User: What surface of the DUF2442 domain-containing protein from Chromatiaceae does this nanobody cover?

Target: MKLKHAHHLGAYRFALTFADGQVIECDLRELIGQHIAENEVPTAHVDLAWGCLEFLNGQVDIAPETLARYVGVLQERMRLDRI

Starting nanobody: QLQLVETGGGLVKPGGSLRLSCVVSGFTVSNHWMAWVRQAPGKELEWVSDIYAKDGDIYYADSVKGRFTISTDNAKNTLYLQMSSLKPEDTAVYYCARYPTFSDGELRYWGQGTQVTVSS

Reply: It covers the target strand around D61, a hydrophobic patch at L31 and I32, and W50 with its acidic neighbours, mostly through CDR3. All structures and binding effects here are computed, not measured. Numbering runs sequentially along each chain, without an antibody scheme. Each variant is compared with the baseline, the best design so far.

User: Binder R108 forms salt bridges with target D47, E54 and D61 and rests against W50. Is binding preserved, improved or reduced following R108S?

Reply: Sharply reduced, in the prediction. No reliable pose emerges, probably because serine has neither the charge nor the reach for that acidic cluster.

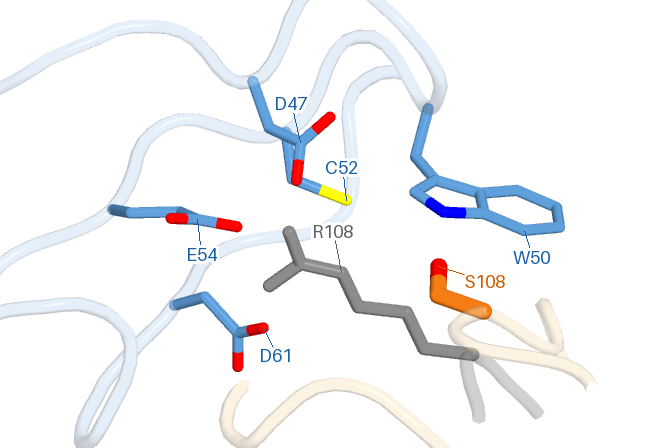
R108S, with the old side chain gray, the new one orange, and target residues including D47, E54 and D61 blue. In every panel, a dashed line is a polar contact in that particular model; only those that persist from model to model count as bonds in the text.

User: What is the expected outcome of R108Y at the same site?

Reply: Likely much impaired. The model cannot place the binder confidently, suggesting that a ring does not replace the salt bridges.

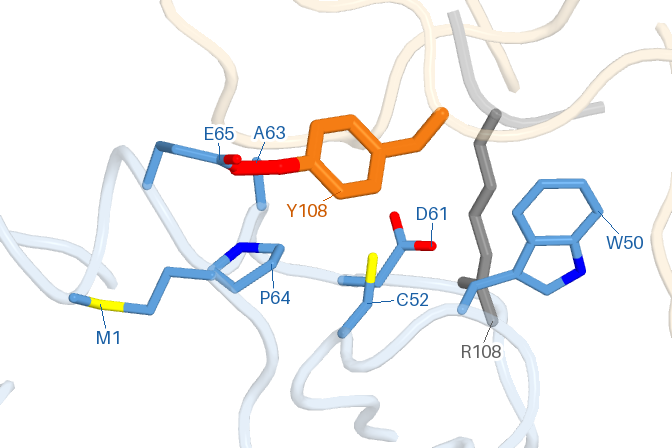
R108Y with target W50, C52 and D61.

User: Binder H32, in CDR1, only grazes target Q59. Is H32Y a gain, loss or wash?

Reply: A predicted gain, and it becomes the baseline. Tyrosine hydrogen-bonds to the Q59 backbone, plausibly anchoring CDR1. Binder F102 and E106 also pick up target V60 and T66, respectively.

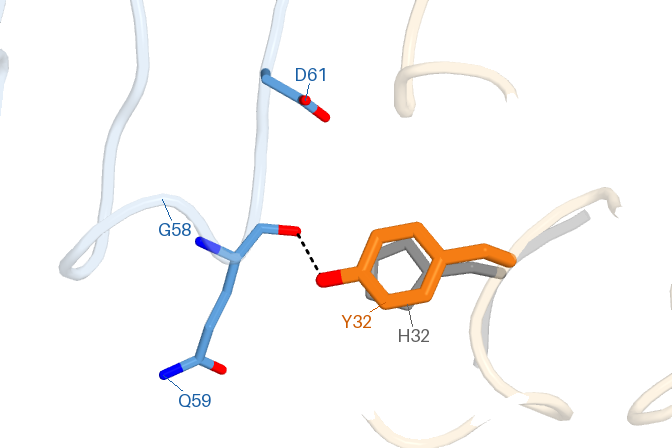
H32Y with target G58, Q59 and D61.

User: Binder F102 lies against target L31, I32, H35, V60 and I62, pairing backbones with D61 and A63. Would F102H make a poorer binder?

Reply: Yes, a far poorer one is predicted. There is no dependable pose; the smaller, more polar ring probably suits this greasy patch badly.

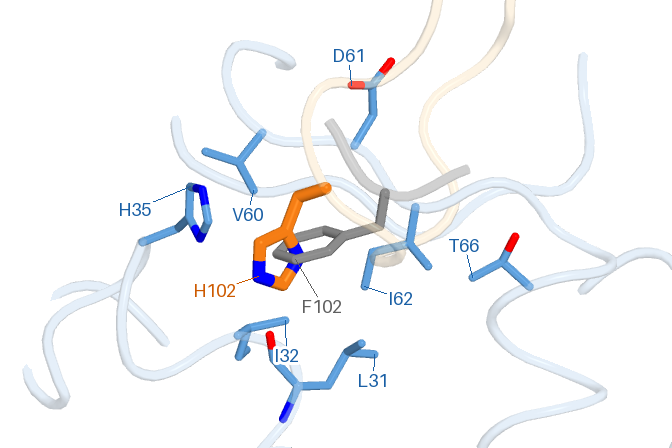
F102H laid onto the earlier pose, with target L31, I32 and H35.

User: Explain what Y32T/F102I does, replacing both the tyrosine bonded to target Q59 and that phenylalanine.

Reply: It greatly impairs modelled binding. Binder T32 has no lasting contact, while I102 keeps the backbone bonds and most of the patch, missing target V60. Binder P100 and E106 also lose target W50. Neither change can be blamed alone.

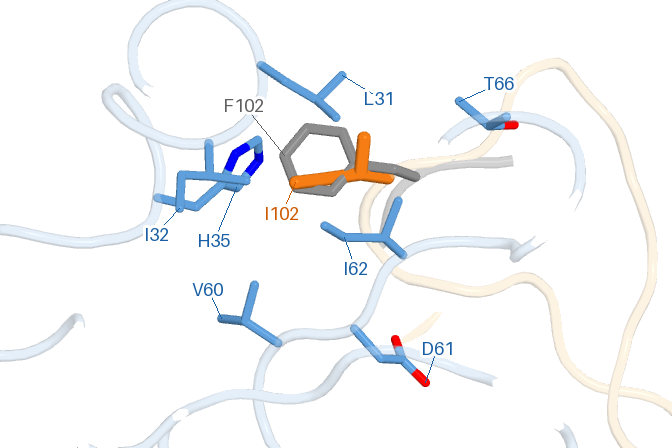
F102I with target L31, V60 and I62.

User: Binder P100 sits against target W50, D61 and A63. Judge P100F: does binding drop?

Reply: No, predicted binding climbs, and the baseline is now H32Y/P100F. The ring keeps those partners and adds target C52, I62 and P64, apparently filling space that proline leaves empty.

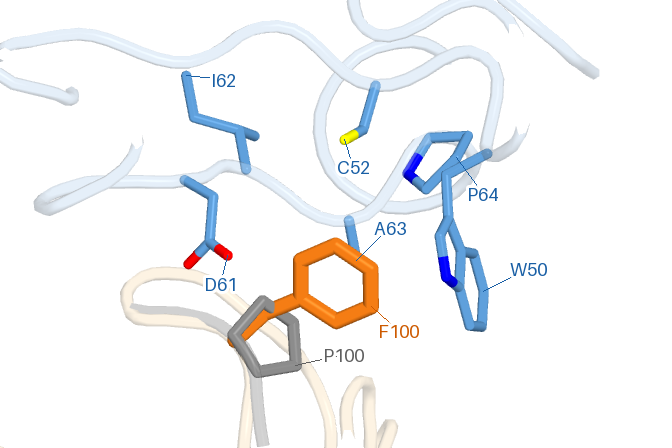
P100F with target W50, C52 and P64.

User: Binder Y32 now leans on target Q59 as well as bonding to its backbone. Does Y32W preserve, improve or reduce binding?

Reply: It reduces computed binding. Tryptophan touches target Q59 and D61 but loses the hydrogen bond, so the hydroxyl seems more useful than extra ring area.

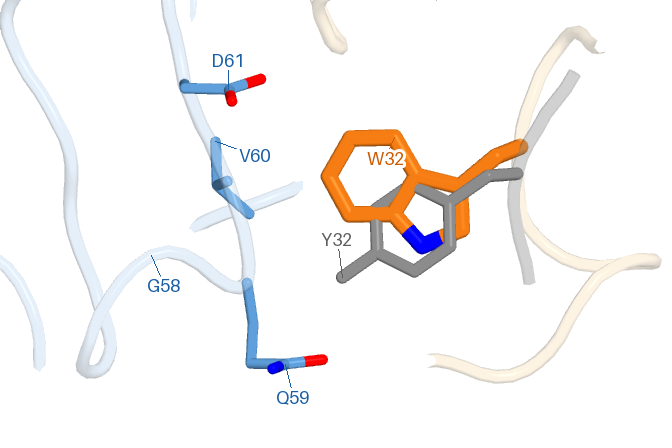
Y32W with target Q59 and D61.

User: Binder F100 spans target W50, C52 and D61 through P64. Report the expected outcome of F100I.

Reply: Likely far weaker than the baseline. Isoleucine loses target C52 and P64, and new contacts elsewhere with G58 and Q59 do not compensate. Hydrophobicity without the ring's reach appears insufficient.

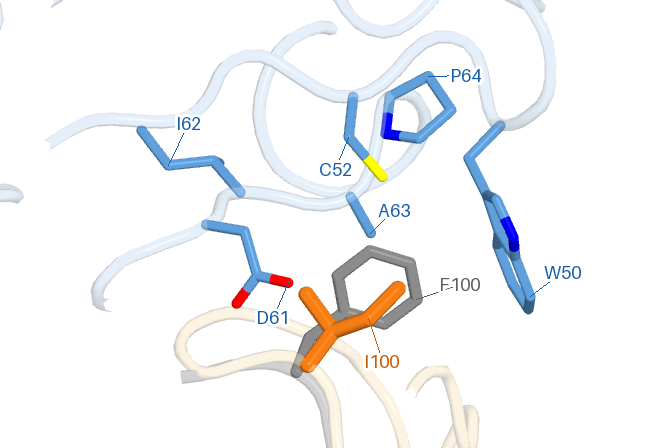
F100I with target W50, C52 and P64.

User: Binder S103 brushes target A63 and T66, and R108 holds the acidic cluster. Quick check on S103Q/R108N: gain, loss or wash?

Reply: A large predicted loss, with no convincing pose. Removing the charge is the likely cause, given the other R108 variants, though S103Q may contribute.

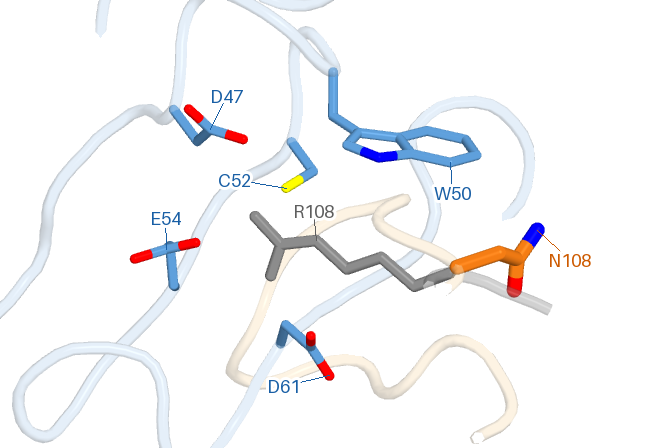
R108N laid onto the earlier pose, with target D47, E54 and D61.

User: Suppose F102Y/S103T were present, altering the ring on the hydrophobic patch and that lightly touching serine. Would the binder be poorer?

Reply: No, it is predicted to be about as good, and the baseline stays. Binder Y102 keeps the packing and adds hydrogen bonds to target H35 and the L31 backbone, while T103 remains peripheral. The new bonds may only repay the cost of taking a hydroxyl out of water.

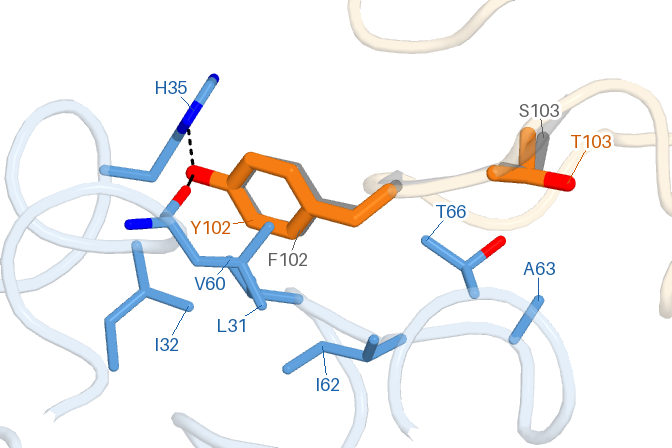
F102Y/S103T with target L31, H35, A63 and T66.

User: What does Y32H/R108K do, changing the partners of target Q59 and the acidic cluster?

Reply: It impairs predicted binding. Histidine loses the bond to Q59. Lysine keeps target W50, E54 and D61 but misses D47. Either loss could matter, although retaining the charge seems less damaging than removing it.

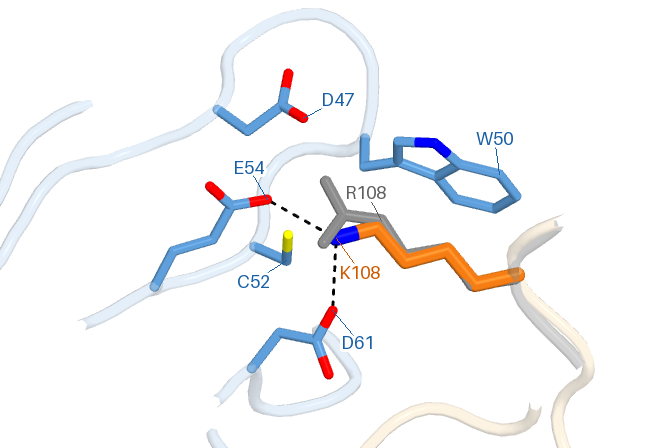
R108K with target D47, E54 and D61.

User: Binder Y59, in CDR2, scarcely reaches target R82. Does binding drop with Y59F?

Reply: No, it holds steady in the model, and the change is not kept. Binder F59 makes no consistent contact, so this position probably contributes little.

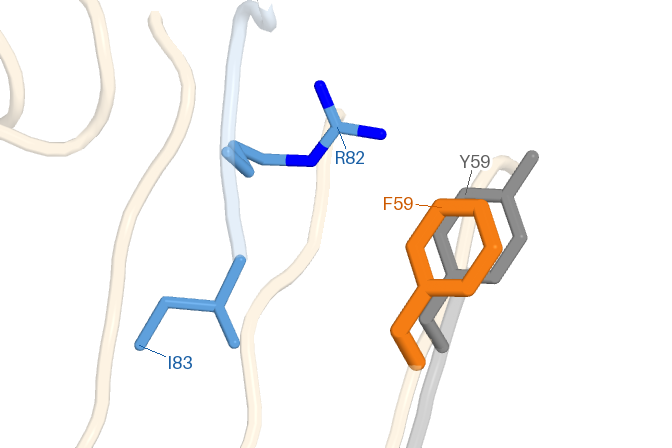
Y59F with target R82 and I83.

User: Binder T101 touches target V60 and bonds to D61 through both side chain and backbone, while F102 covers the hydrophobic patch. Is binding preserved, improved or reduced following T101F/F102L?

Reply: Improved, by prediction, and both changes join the baseline. Binder F101 gives up threonine's side-chain bonds but adds packing against target H35. Binder L102 keeps target L31, H35 and I62, losing I32 and V60. The backbone bonds survive. The pair may share the patch more effectively, but neither change is isolated.

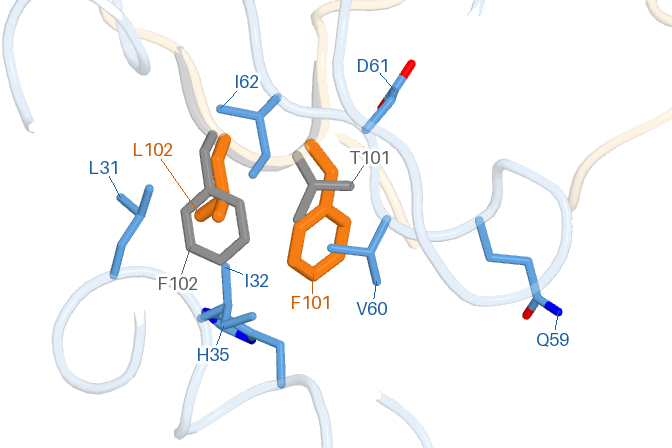
T101F/F102L with target L31, H35, V60 and I62.

User: What should be expected from F100A, at the ring lying between target W50 and P64?

Reply: Binding is likely much impaired. Alanine touches only target A63 and the pose shifts, suggesting that the ring helps seat the loop.

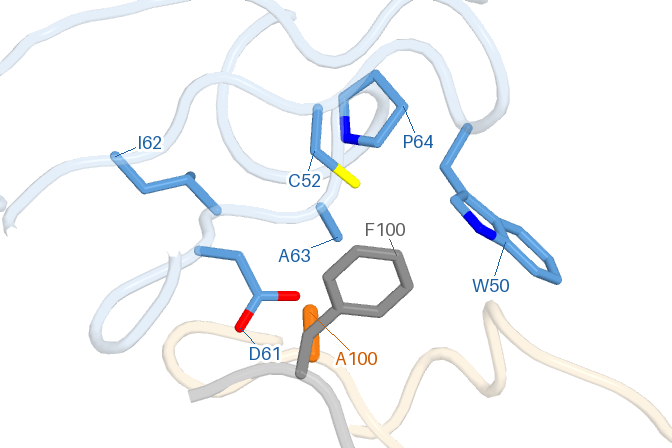
F100A with target W50, A63 and P64.

User: Binder R108 still bridges target D47, E54 and D61. Is R108Q a gain, loss or wash?

Reply: A large computed loss. Glutamine rests on target W50 and hydrogen-bonds to D61, but a neutral amide apparently cannot stand in for the salt bridges.

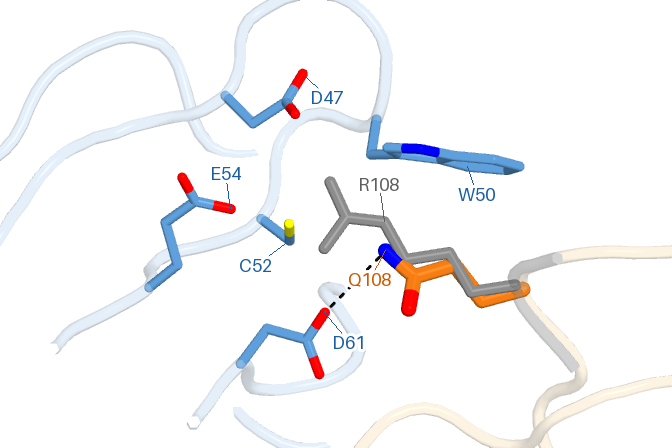
R108Q with target W50, E54 and D61.

User: Binder E106 touches target A63 and pairs with R69, close to the like-charged E65. Would F100S/E106G, which also replaces the ring on target W50, make a poorer binder?

Reply: Yes, a much poorer one is expected. No trustworthy pose is found. Losing the ring could be enough, so the effect of E106G is unclear.

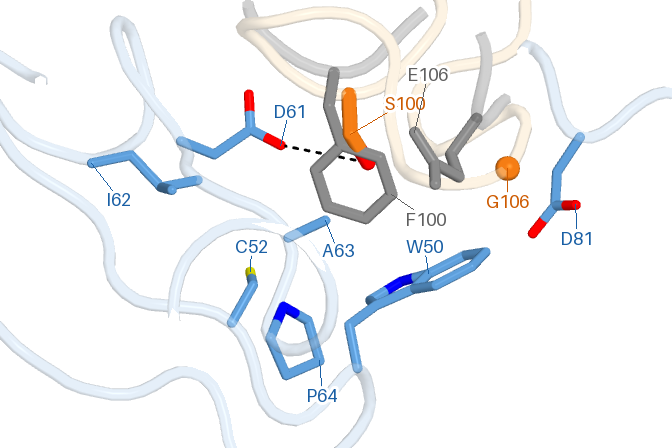
F100S/E106G with target W50, A63 and P64.

User: Explain what F100R/F101N does, replacing that ring and its neighbour on target H35 and V60.

Reply: It severely impairs predicted binding and leaves the placement uncertain. Polar side chains probably fit these packing sites poorly, though their effects cannot be separated.

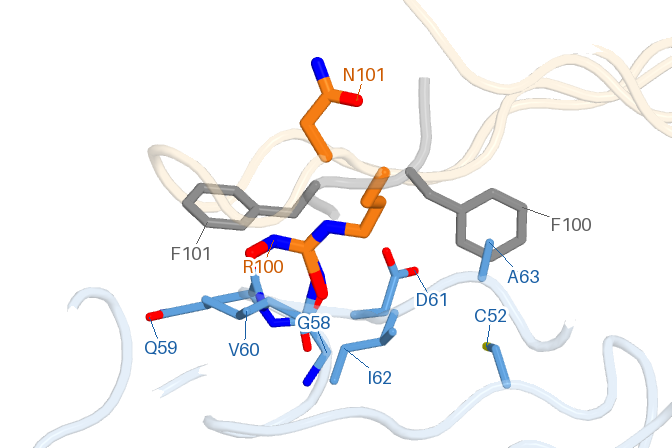
F100R/F101N with target C52, V60 and D61.

User: Judge F100S alone, at the site by target W50 and C52: does binding drop?

Reply: Yes, modelled binding drops steeply, without a credible pose. Serine is damaging even with binder E106 intact, presumably because it is too small and polar.

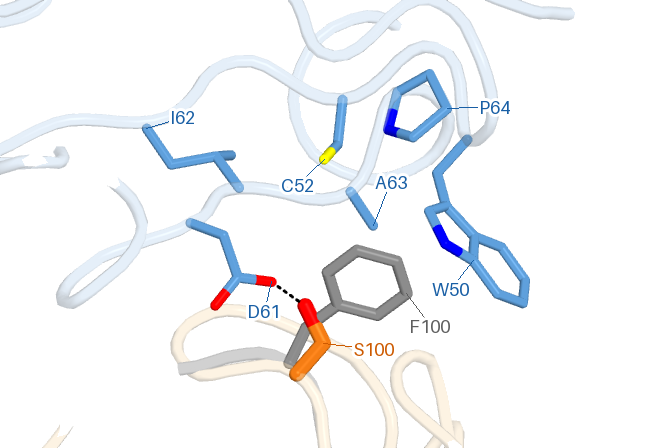
F100S with target W50, C52 and P64.

User: Which design comes out best overall?

Reply: H32Y/P100F/T101F/F102L, which is predicted to bind far better than the start and has a confidently modelled interface.

Final nanobody: QLQLVETGGGLVKPGGSLRLSCVVSGFTVSNYWMAWVRQAPGKELEWVSDIYAKDGDIYYADSVKGRFTISTDNAKNTLYLQMSSLKPEDTAVYYCARYFFLSDGELRYWGQGTQVTVSS

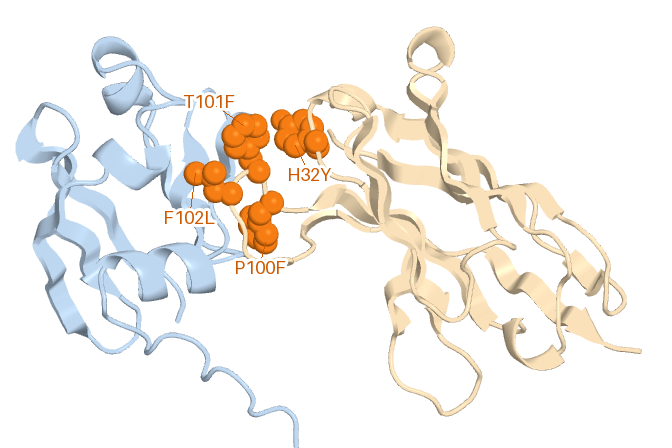
The final complex, with the target pale blue, the binder pale orange and the changed side chains as orange spheres.

User: What does this target want from a binder?

Reply: The predictions favor a CDR3 whose backbone at 101 and 102 pairs with target D61 and A63, surrounded by hydrophobic side chains. Binder position 100 does best with phenylalanine, reaching from target W50 to C52 and P64. Phenylalanine at 101 and leucine at 102 work together on the patch around target H35.

They also favor arginine at binder 108 for target D47, E54 and D61, and tyrosine at binder 32 for the target Q59 backbone. Binder R98 forms a salt bridge with target D61, and binder D104 and E106 with target R69, though no variant isolates their value.

The changes they disfavor are small, polar or branched aliphatic residues at binder 100, neutral residues at 108, histidine at 102 and tryptophan at 32.